Side-chain replacements in a minibinder for a thioredoxin domain

The target was a thioredoxin domain-containing protein from Burkholderiales.

Target sequence: MSASEPLLIACLCAAWCGTCREYEPLFDSLRVEHPDAQFAWVDIEDNDEVLGPIDVENFPTLLIARGDTPLFFGTVLPHVQTLARLVQSAAEGNLPGVREMGLEGMPARIRALRSHDV

Starting binder sequence: QPLSIREARKEFREVRRAAARKALAAGESPEYVEARERAAGELFEEALQDRLRTGRVTPDDERVERLYPLFREEFPSAEDFRGFIIDVIRRVPQ

The two are predicted to dock like this:
């Protein structure tokens, strides 16, 4: 049931972040390989409201969720294999889940941005 | 008063955007303003990360001097600009 819900792969970034700029083409290449997942590139300086109570320490920070359930939240290095492995593990249901408080609602707020930003 | 990381970034973002807006209104090229605003954001972030890692706040002097001209309407000197960066970041708990 939850496995049939769409994956959200969201990268939290800022325009001044050089690491984020390196990461963006890797992120885009995986979007092509996973057409059933939603990929979102979120500039938090323009979209601070998506964070809720979360205080993001480092950029880029990746959120992976199925439906509204966070599966991964953390800083990522800009390595194509790291992101590809995370997305594959999420698709297989092999991520152990997330313990961070305050992530509820973040997937929904990010999905709402995509419909507005189109 | 202590600041979260998010609040510290927001304080500098507001200063950066005000400086960029004024520079564009004064006729500076959008490409140069955008590049300088990004470099200023990077300068602040690097100092913030150093604060979190080591407890020290030492923004790079040469970059402060190079970027200060973007902020001349916001700060009367490069020293005041540097001081603002240091003061905001020091309010973030290590």
């Amino acid at each position: 049931m939850s496995a049939s819900e769409p994956l959200l792969i969201a990268c939290l970034c800022a325009a001044w972040c050089g690491t984020c700029r390196e990461y963006e083409p890797l992120f885009d290449s995986l979007r092509v390989e996973h057409p059933d997942a939603q990929f979102a590139w979120v500039d938090i300086e323009d979209n601070d409201e998506v964070l809720g109570p979360i205080d993001v320490e480092n950029f880029p920070t990746l959120l992976i969720a199925r439906g509204d359930t966070p599966l991964f939240f953390g800083t990522v290095l800009p390595h194509v294999q790291t992101l590809a492995r995370l997305v594959q593990s999420a698709a297989e249901g092999n991520l152990p889940g997330v313990r961070e408080m305050g992530l509820e609602g973040m997937p929904a707020r990010i999905r709402a941005l995509r419909s507005h930003d189109v | 008063q202590p600041l979260s990381i998010r609040e510290a970034r927001k304080e500098f973002r507001e200063v950066r955007r005000a400086a960029a807006r004024k520079a564009l209104a004064a006729g500076e090229s959008p490409e140069y303003v955008e590049a300088r605003e990004r470099a200023a954001g990077e300068l602040f972030e690097e100092a913030l990360q150093d604060r979190l890692r080591t407890g020290r706040v030492t923004p790079d002097d040469e970059r402060v001097e190079r970027l200060y001209p973007l902020f001349r309407e916001e700060f009367p000197s490069a020293e005041d600009f540097r001081g603002f960066i240091i003061d905001v970041i020091r309010r973030v708990p290590q």

All structures and effects described here came from computation, and none was measured in an experiment.

Round 1 tried I5R+R16K in the binder's first helix, and computed binding went down sharply. Binder Ile5 had rested against target Glu57. Arginine kept that contact and added a salt bridge to target Asp55, while binder Lys16 preserved the bridge to target Glu45. In the second helix, however, binder Gln49 and Leu52 lost hold of target Glu57, which may have outweighed the new charge pair.

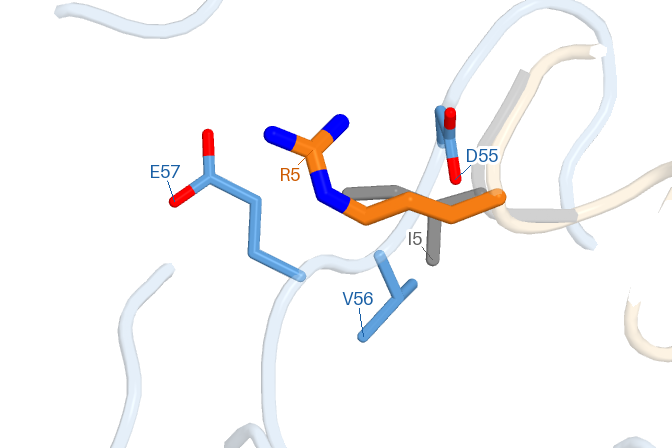
I5R beside target Asp55, Val56 and Glu57, with the old side chain in gray, the new one in orange and target residues in blue. These views use one predicted model apiece and draw its polar contacts as dashes; the discussion ignores those that don't recur across predictions.

In round 2, R9K+Q49E was predicted to be very harmful, and no reliable bound structure emerged. Binder Arg9 had lain against target Phe59 and hydrogen-bonded to the backbone of target Val56 and Glu57. Lysine lacks the broad guanidinium group that can span neighbouring carbonyls. Binder Gln49 had also bonded to that backbone, and glutamate would bring a negative charge close to target Glu57. Either change could have been responsible.

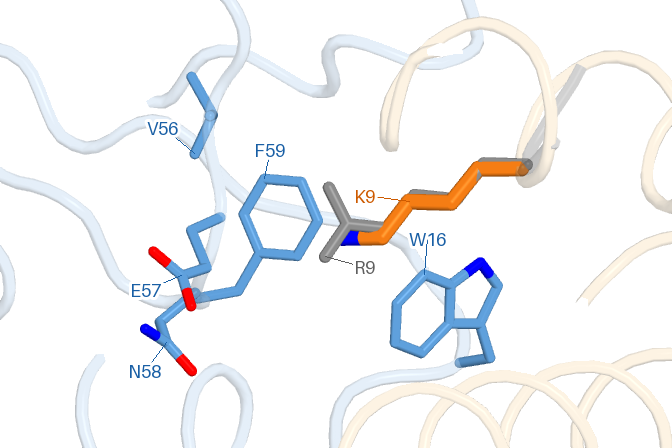
R9K, overlaid on the earlier design's pose, near target Val56, Glu57 and Phe59.

With R6K+G41M in round 3, predicted affinity fell steeply and the binder's placement became uncertain. Binder Arg6 had formed a salt bridge with target Asp48 and hydrogen bonds to the backbone of target Asp48, Gly52 and Ile54, a network lysine probably could not reproduce. Binder Gly41, in the second helix, had only grazed target Trp16 and may have left little room for methionine.

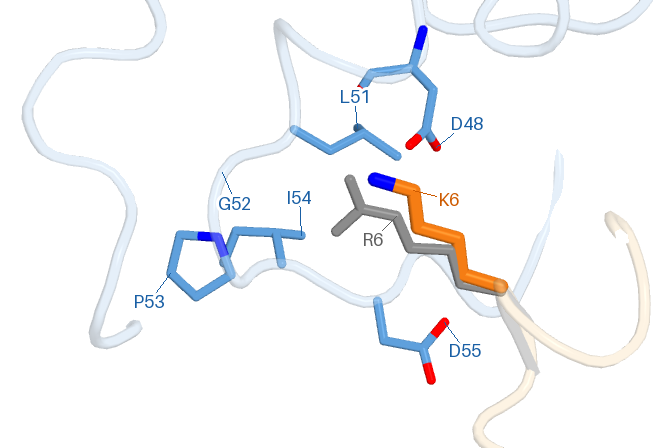
R6K, overlaid on the earlier design's pose, near target Asp48, Gly52 and Ile54.

Round 4 brought R9I+R38Q and a large drop in computed binding, with no dependable pose. Isoleucine could not supply the side-chain hydrogen bonds of binder Arg9. Binder Arg38 had leaned on target Trp16 close to target Arg21, so glutamine removed a possible repulsion, but any benefit was hidden.

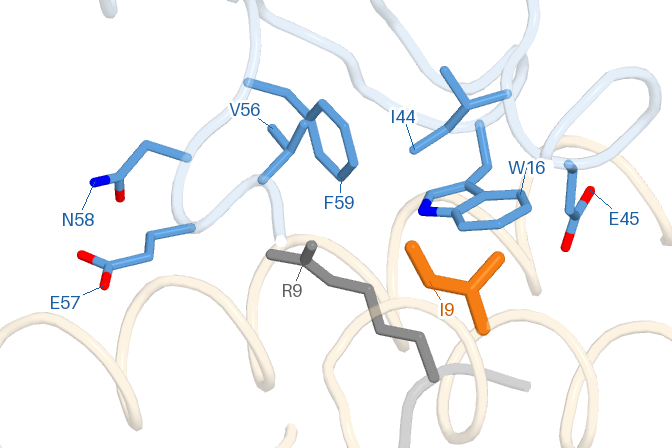
R9I with target Trp16, Val56, Glu57 and Phe59.

R9L+R17K, in round 5, was also predicted to be very harmful and left the complex unresolved. Lysine could in principle have kept the salt bridge from binder Arg17 to target Asp46. Suspicion therefore fell more on binder Leu9, whose side chain offered nothing to the target's backbone carbonyls.

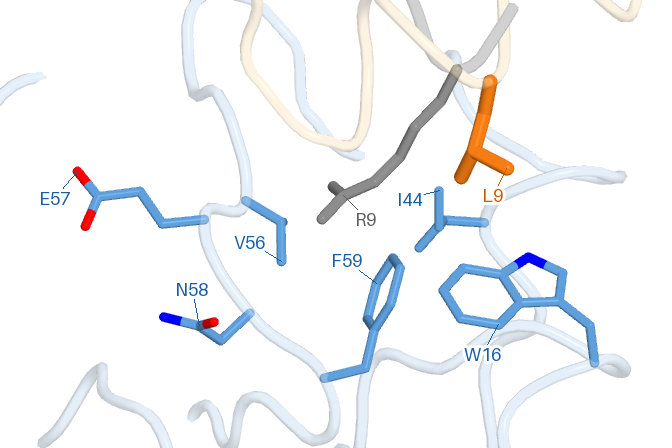
R9L with target Val56, Glu57 and Phe59.

Round 6 tested I5R+R16Y. Predicted affinity fell a long way, and the binder found no settled position. Round 1 had retained a pose with the same Arg5, suggesting that binder position 16 made the difference: lysine could pair with target Glu45, whereas tyrosine had no charge to offer.

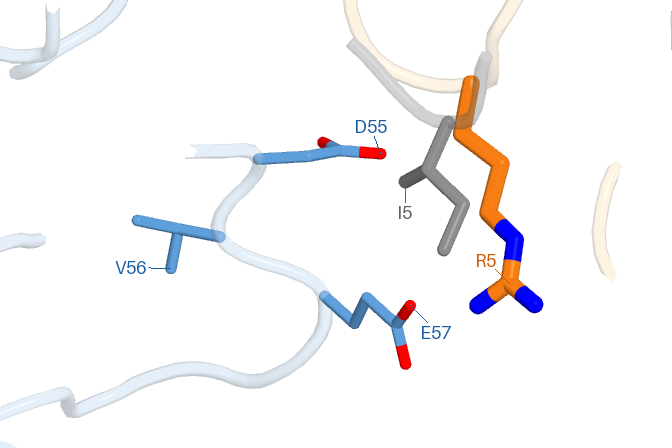
I5R with target Asp55, Val56 and Glu57.

In round 7, E34K+E45N made computed binding go up. Both sites lay in the binder's second helix. Position 34 had no lasting target contact before or after, and Asn45 sat against target Trp16 as the glutamate had. Binder Arg9 now reached that tryptophan too, while binder Arg13 lost a hydrogen bond to the backbone of target Glu45. The contacts did not clearly explain the gain, although a less negative binder plausibly suited this acidic surface. Both replacements were carried forward in the best design so far.

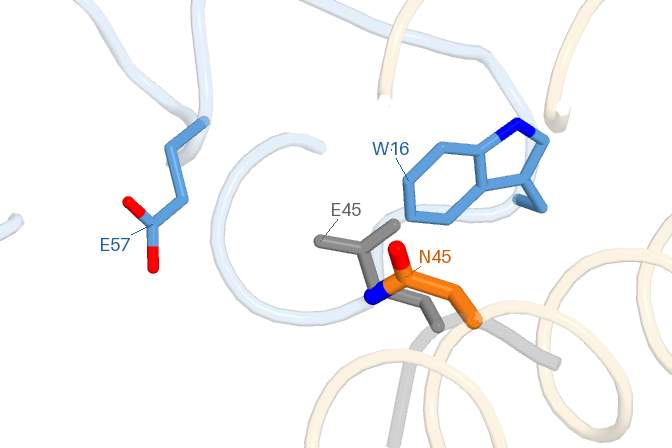
E45N with target Trp16 and Glu57.

S4H+E42W followed in round 8, and predicted affinity fell heavily. Binder position 4, in a loop, still only skimmed target Asp55. Binder Glu42 had been loosely near target Trp16, Gly18 and Arg21, and tryptophan pressed against target Trp16 and Cys17 instead. That added contact came with the loss of a negative charge near target Arg21 and of the hydrogen bond from binder Arg6 to the backbone of target Asp48.

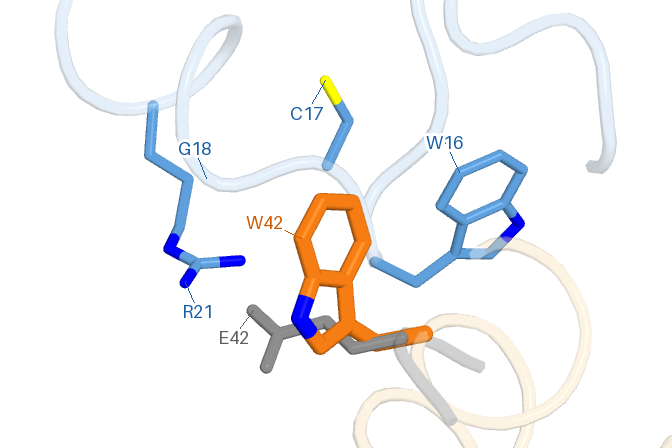
E42W with target Trp16, Cys17, Gly18 and Arg21.

Round 9, G41A+E42D, was predicted to be harmful. Binder Ala41 met target Trp16 more fully than glycine had, but the shorter Asp42 no longer reached target Gly18 or Arg21. Binder Arg9 lost contact with target Trp16, and binder Arg17 lost a salt bridge to target Glu45. Even a methyl group or a shortened acid may have disturbed the fit.

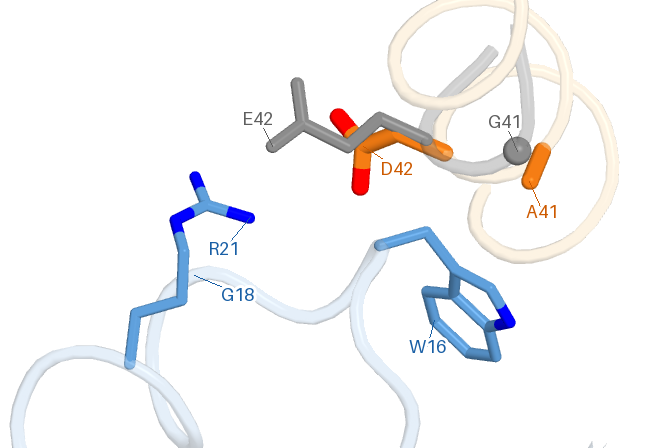
G41A+E42D with target Trp16, Gly18 and Arg21.

Computed binding went far down with I5Q+R16F in round 10, and no trustworthy complex was obtained. Glutamine replaced the compact hydrophobic group that binder Ile5 had laid against target Glu57, and phenylalanine could not maintain the salt bridge from binder Arg16 to target Glu45.

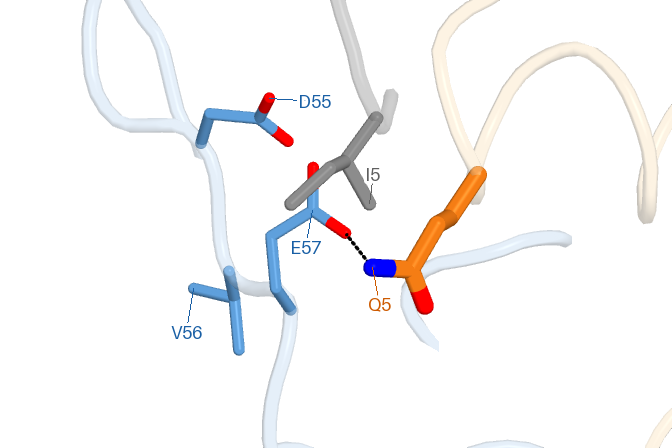
I5Q with target Asp55, Val56 and Glu57.

For R16H+N45M in round 11, predicted affinity fell greatly, again without a clear binding mode. Histidine, shorter than arginine and mostly neutral, was probably a poor partner for target Glu45. The effect of methionine in place of binder Asn45, beside target Trp16, could not be separated from this.

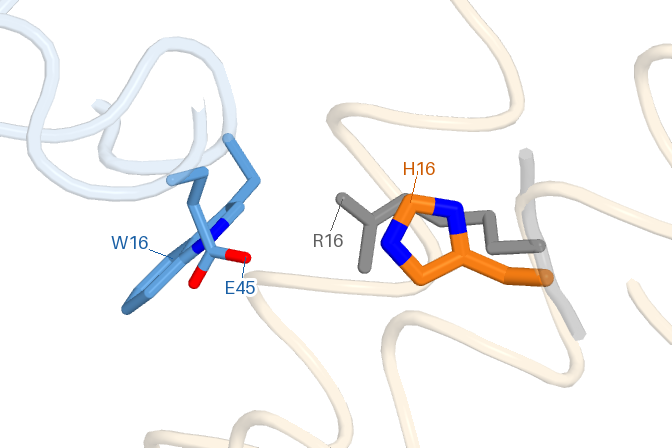
R16H with target Trp16 and Glu45.

Round 12 combined R6M+E42Q, which was predicted to be strongly harmful and gave no credible docking. Methionine might have kept the contact of binder Arg6 with target Leu51, but not its salt bridge or side-chain hydrogen bonds. Binder Gln42 meanwhile gave up the charge near target Arg21.

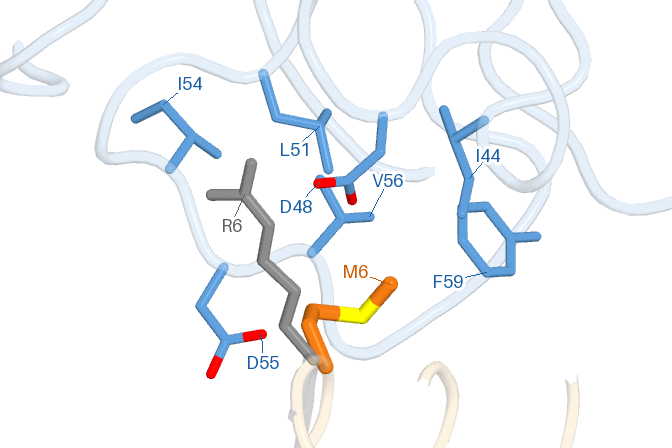
R6M, overlaid on the earlier design's pose, near target Ile44, Asp48 and Leu51.

In round 13, R9V+G41L sent computed binding sharply down and left the pose in doubt. Valine was presumably too short and nonpolar to link target Trp16 with the Val56 and Glu57 backbone, as binder Arg9 had. Leucine at binder position 41 may also have crowded target Trp16.

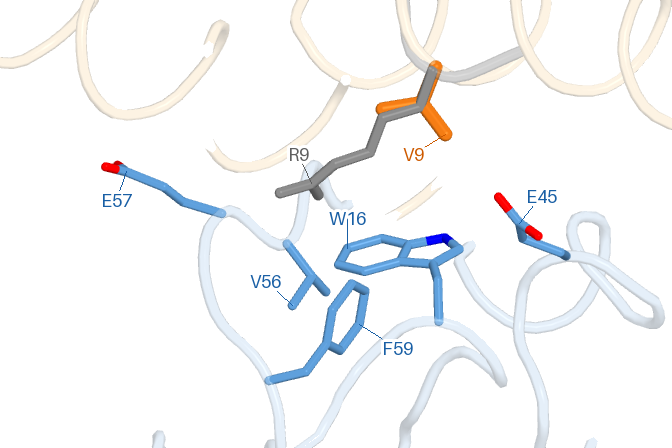
R9V, overlaid on the earlier design's pose, near target Trp16, Val56 and Glu57.

R6E+E42D came in round 14, and predicted affinity fell severely, with no convincing bound arrangement. Binder Glu6 would face target Asp48 with a like charge where there had been a salt bridge. Binder Asp42 had already appeared in round 9 without loss of the pose, so the charge reversal was the likelier cause of that loss.

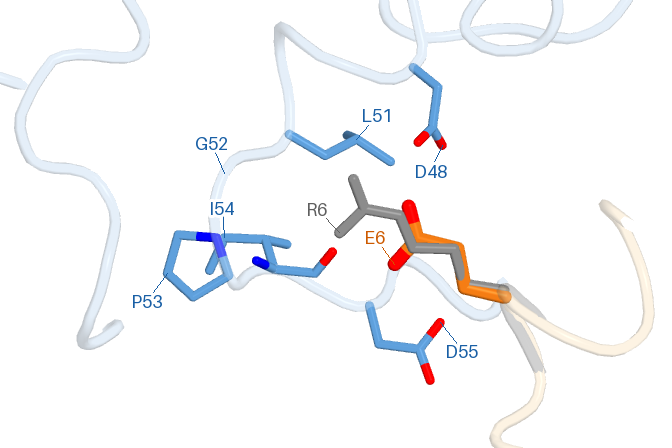
R6E, overlaid on the earlier design's pose, near target Asp48, Leu51 and Asp55.

With R38K+E42I in round 15, computed binding went down. Binder Lys38 stayed against target Trp16 and still held a positive charge near target Arg21. Binder Ile42 also contacted the tryptophan, but could not offset that repulsion as glutamate might have. The salt bridge to target Glu45 from binder Arg17 gave way to one from binder Arg13.

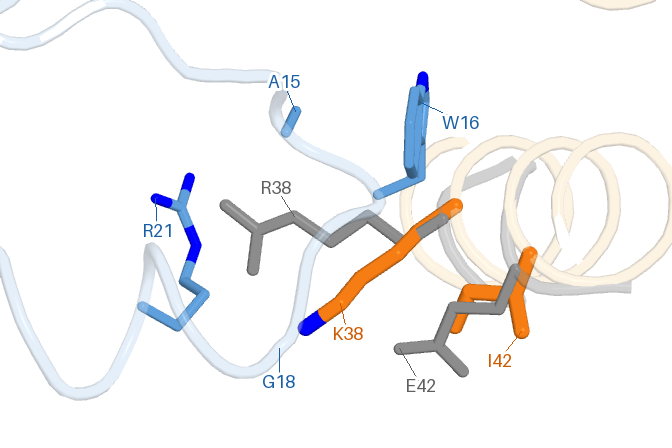
R38K+E42I with target Ala15, Trp16, Gly18 and Arg21.

Round 16 introduced E42F+L52Q, and predicted affinity fell. Despite its size, binder Phe42 merely brushed target Trp16. Binder Gln52, in the second helix, lost the contact leucine had made with target Glu57, and the same salt-bridge exchange occurred as in round 15. Neither new side chain seemed to repay what it removed.

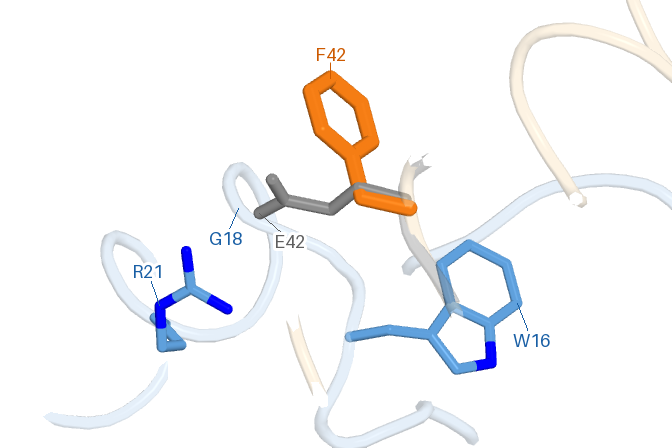
E42F with target Trp16, Gly18 and Arg21.

R6A+L52F, in round 17, was predicted to be highly harmful. Binder Phe52 kept the contact with target Glu57, but Ala6 retained only its main-chain hydrogen bond to target Asp55. Binder Arg13 picked up a salt bridge to target Asp48, while binder Arg17 lost its bridge to target Glu45. The space vacated beside target Leu51 was probably the main cost.

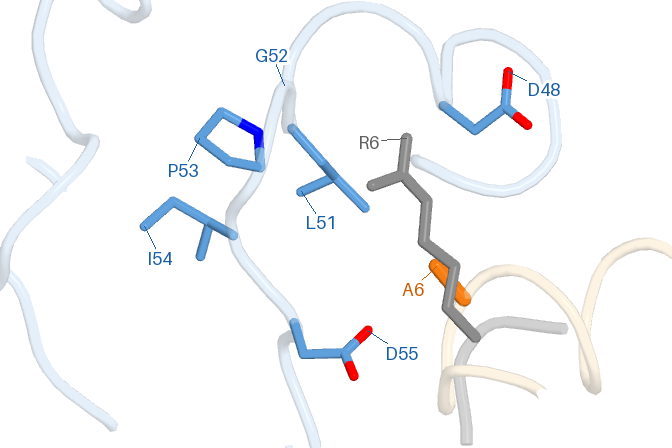
R6A with target Asp48, Leu51 and Asp55.

Round 18 tried R6I+R13K, and predicted affinity rose greatly. Binder Ile6 gave up arginine's polar network but nestled among target Ile44, Glu45, Asp48 and Leu51, keeping the main-chain bond to target Asp55. Binder Lys10 took over the salt bridge to target Asp48. Where binder Arg13 had simply touched target Glu45, Lys13 also hydrogen-bonded to its backbone and paired with target Asp46, although binder Arg17 lost its bridge to target Glu45.

Since methionine had fared badly at binder position 6, hydrophobicity alone seemed insufficient. Isoleucine's branched shape, the accompanying Lys13, or both may have mattered. The pair was carried forward into the best design so far.

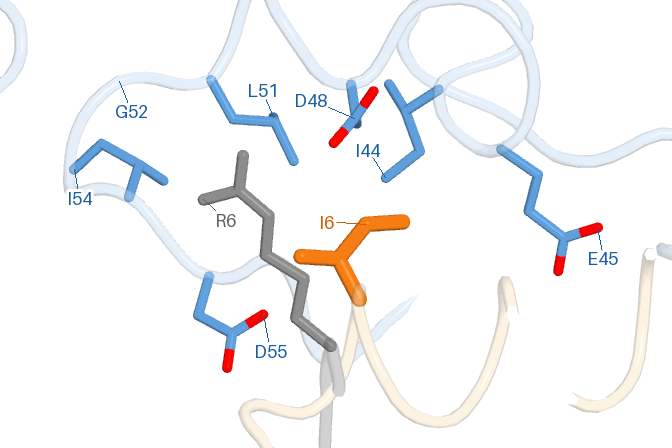
R6I with target Ile44, Glu45, Asp48 and Leu51.

In round 19, I5T+I6T drove computed binding far down. Both threonines made new hydrogen bonds to target Asp55, and binder Thr5 also bonded to the backbone of target Val56. Yet Thr5 no longer rested on target Glu57, and binder Thr6 kept only target Leu51 from the cluster around isoleucine. The added hydrogen bonds apparently could not make up for the lost nonpolar contact.

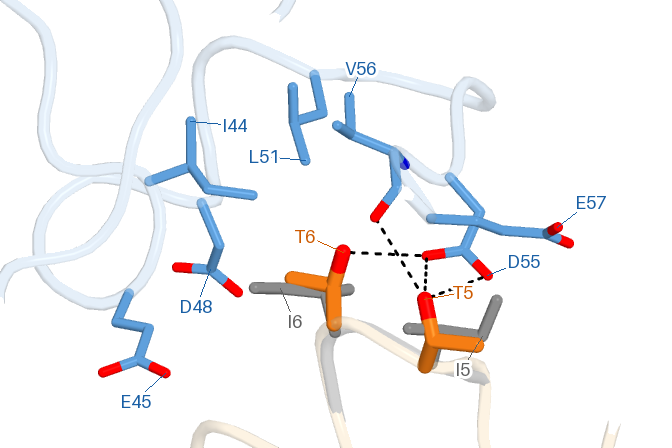
I5T+I6T with target Ile44, Leu51, Asp55, Val56 and Glu57.

The best design overall was that of round 18, carrying R6I+R13K+E34K+E45N. Its predicted affinity was far above that of the start, and its interface was modelled with confidence.

Final binder sequence: QPLSIIEARKEFKEVRRAAARKALAAGESPEYVKARERAAGELFNEALQDRLRTGRVTPDDERVERLYPLFREEFPSAEDFRGFIIDVIRRVPQ

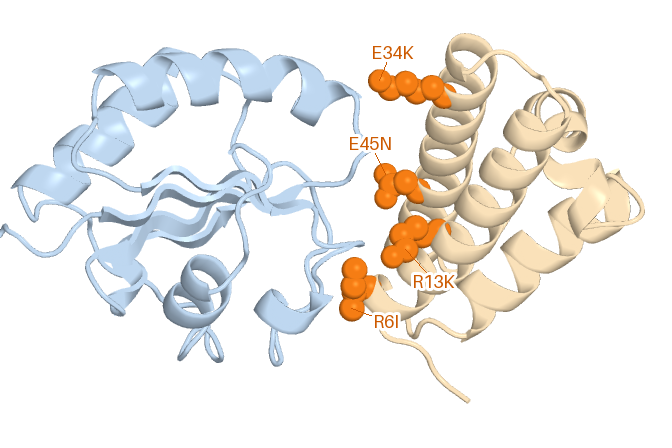
The final complex, with the target in pale blue, the binder in pale orange and side chains that differ from the start as orange spheres.

Because replacements always came in pairs, preferences at single positions remained inferences. In the binder's first helix, the predictions favored Ile5 against target Asp55 and Glu57, and Ile6 against target Ile44 and Leu51, with both main chains bonded to target Asp55. They favored Arg9 for the backbone of target Val56 and Glu57, and positive side chains at binder positions 10, 13, 16 and 17 for target Glu45, Asp46 and Asp48.

In the second helix, the predictions favored binder Arg38, Glu42 and Asn45 around target Trp16, with Glu42 paired to target Arg21 in the final model, and binder Gln49 and Leu52 at target Glu57. They argued against replacing binder Arg9, removing the charge at binder position 16, enlarging binder Gly41, trading binder Glu42 for a shorter or uncharged residue, or putting a small or acidic side chain at binder position 6.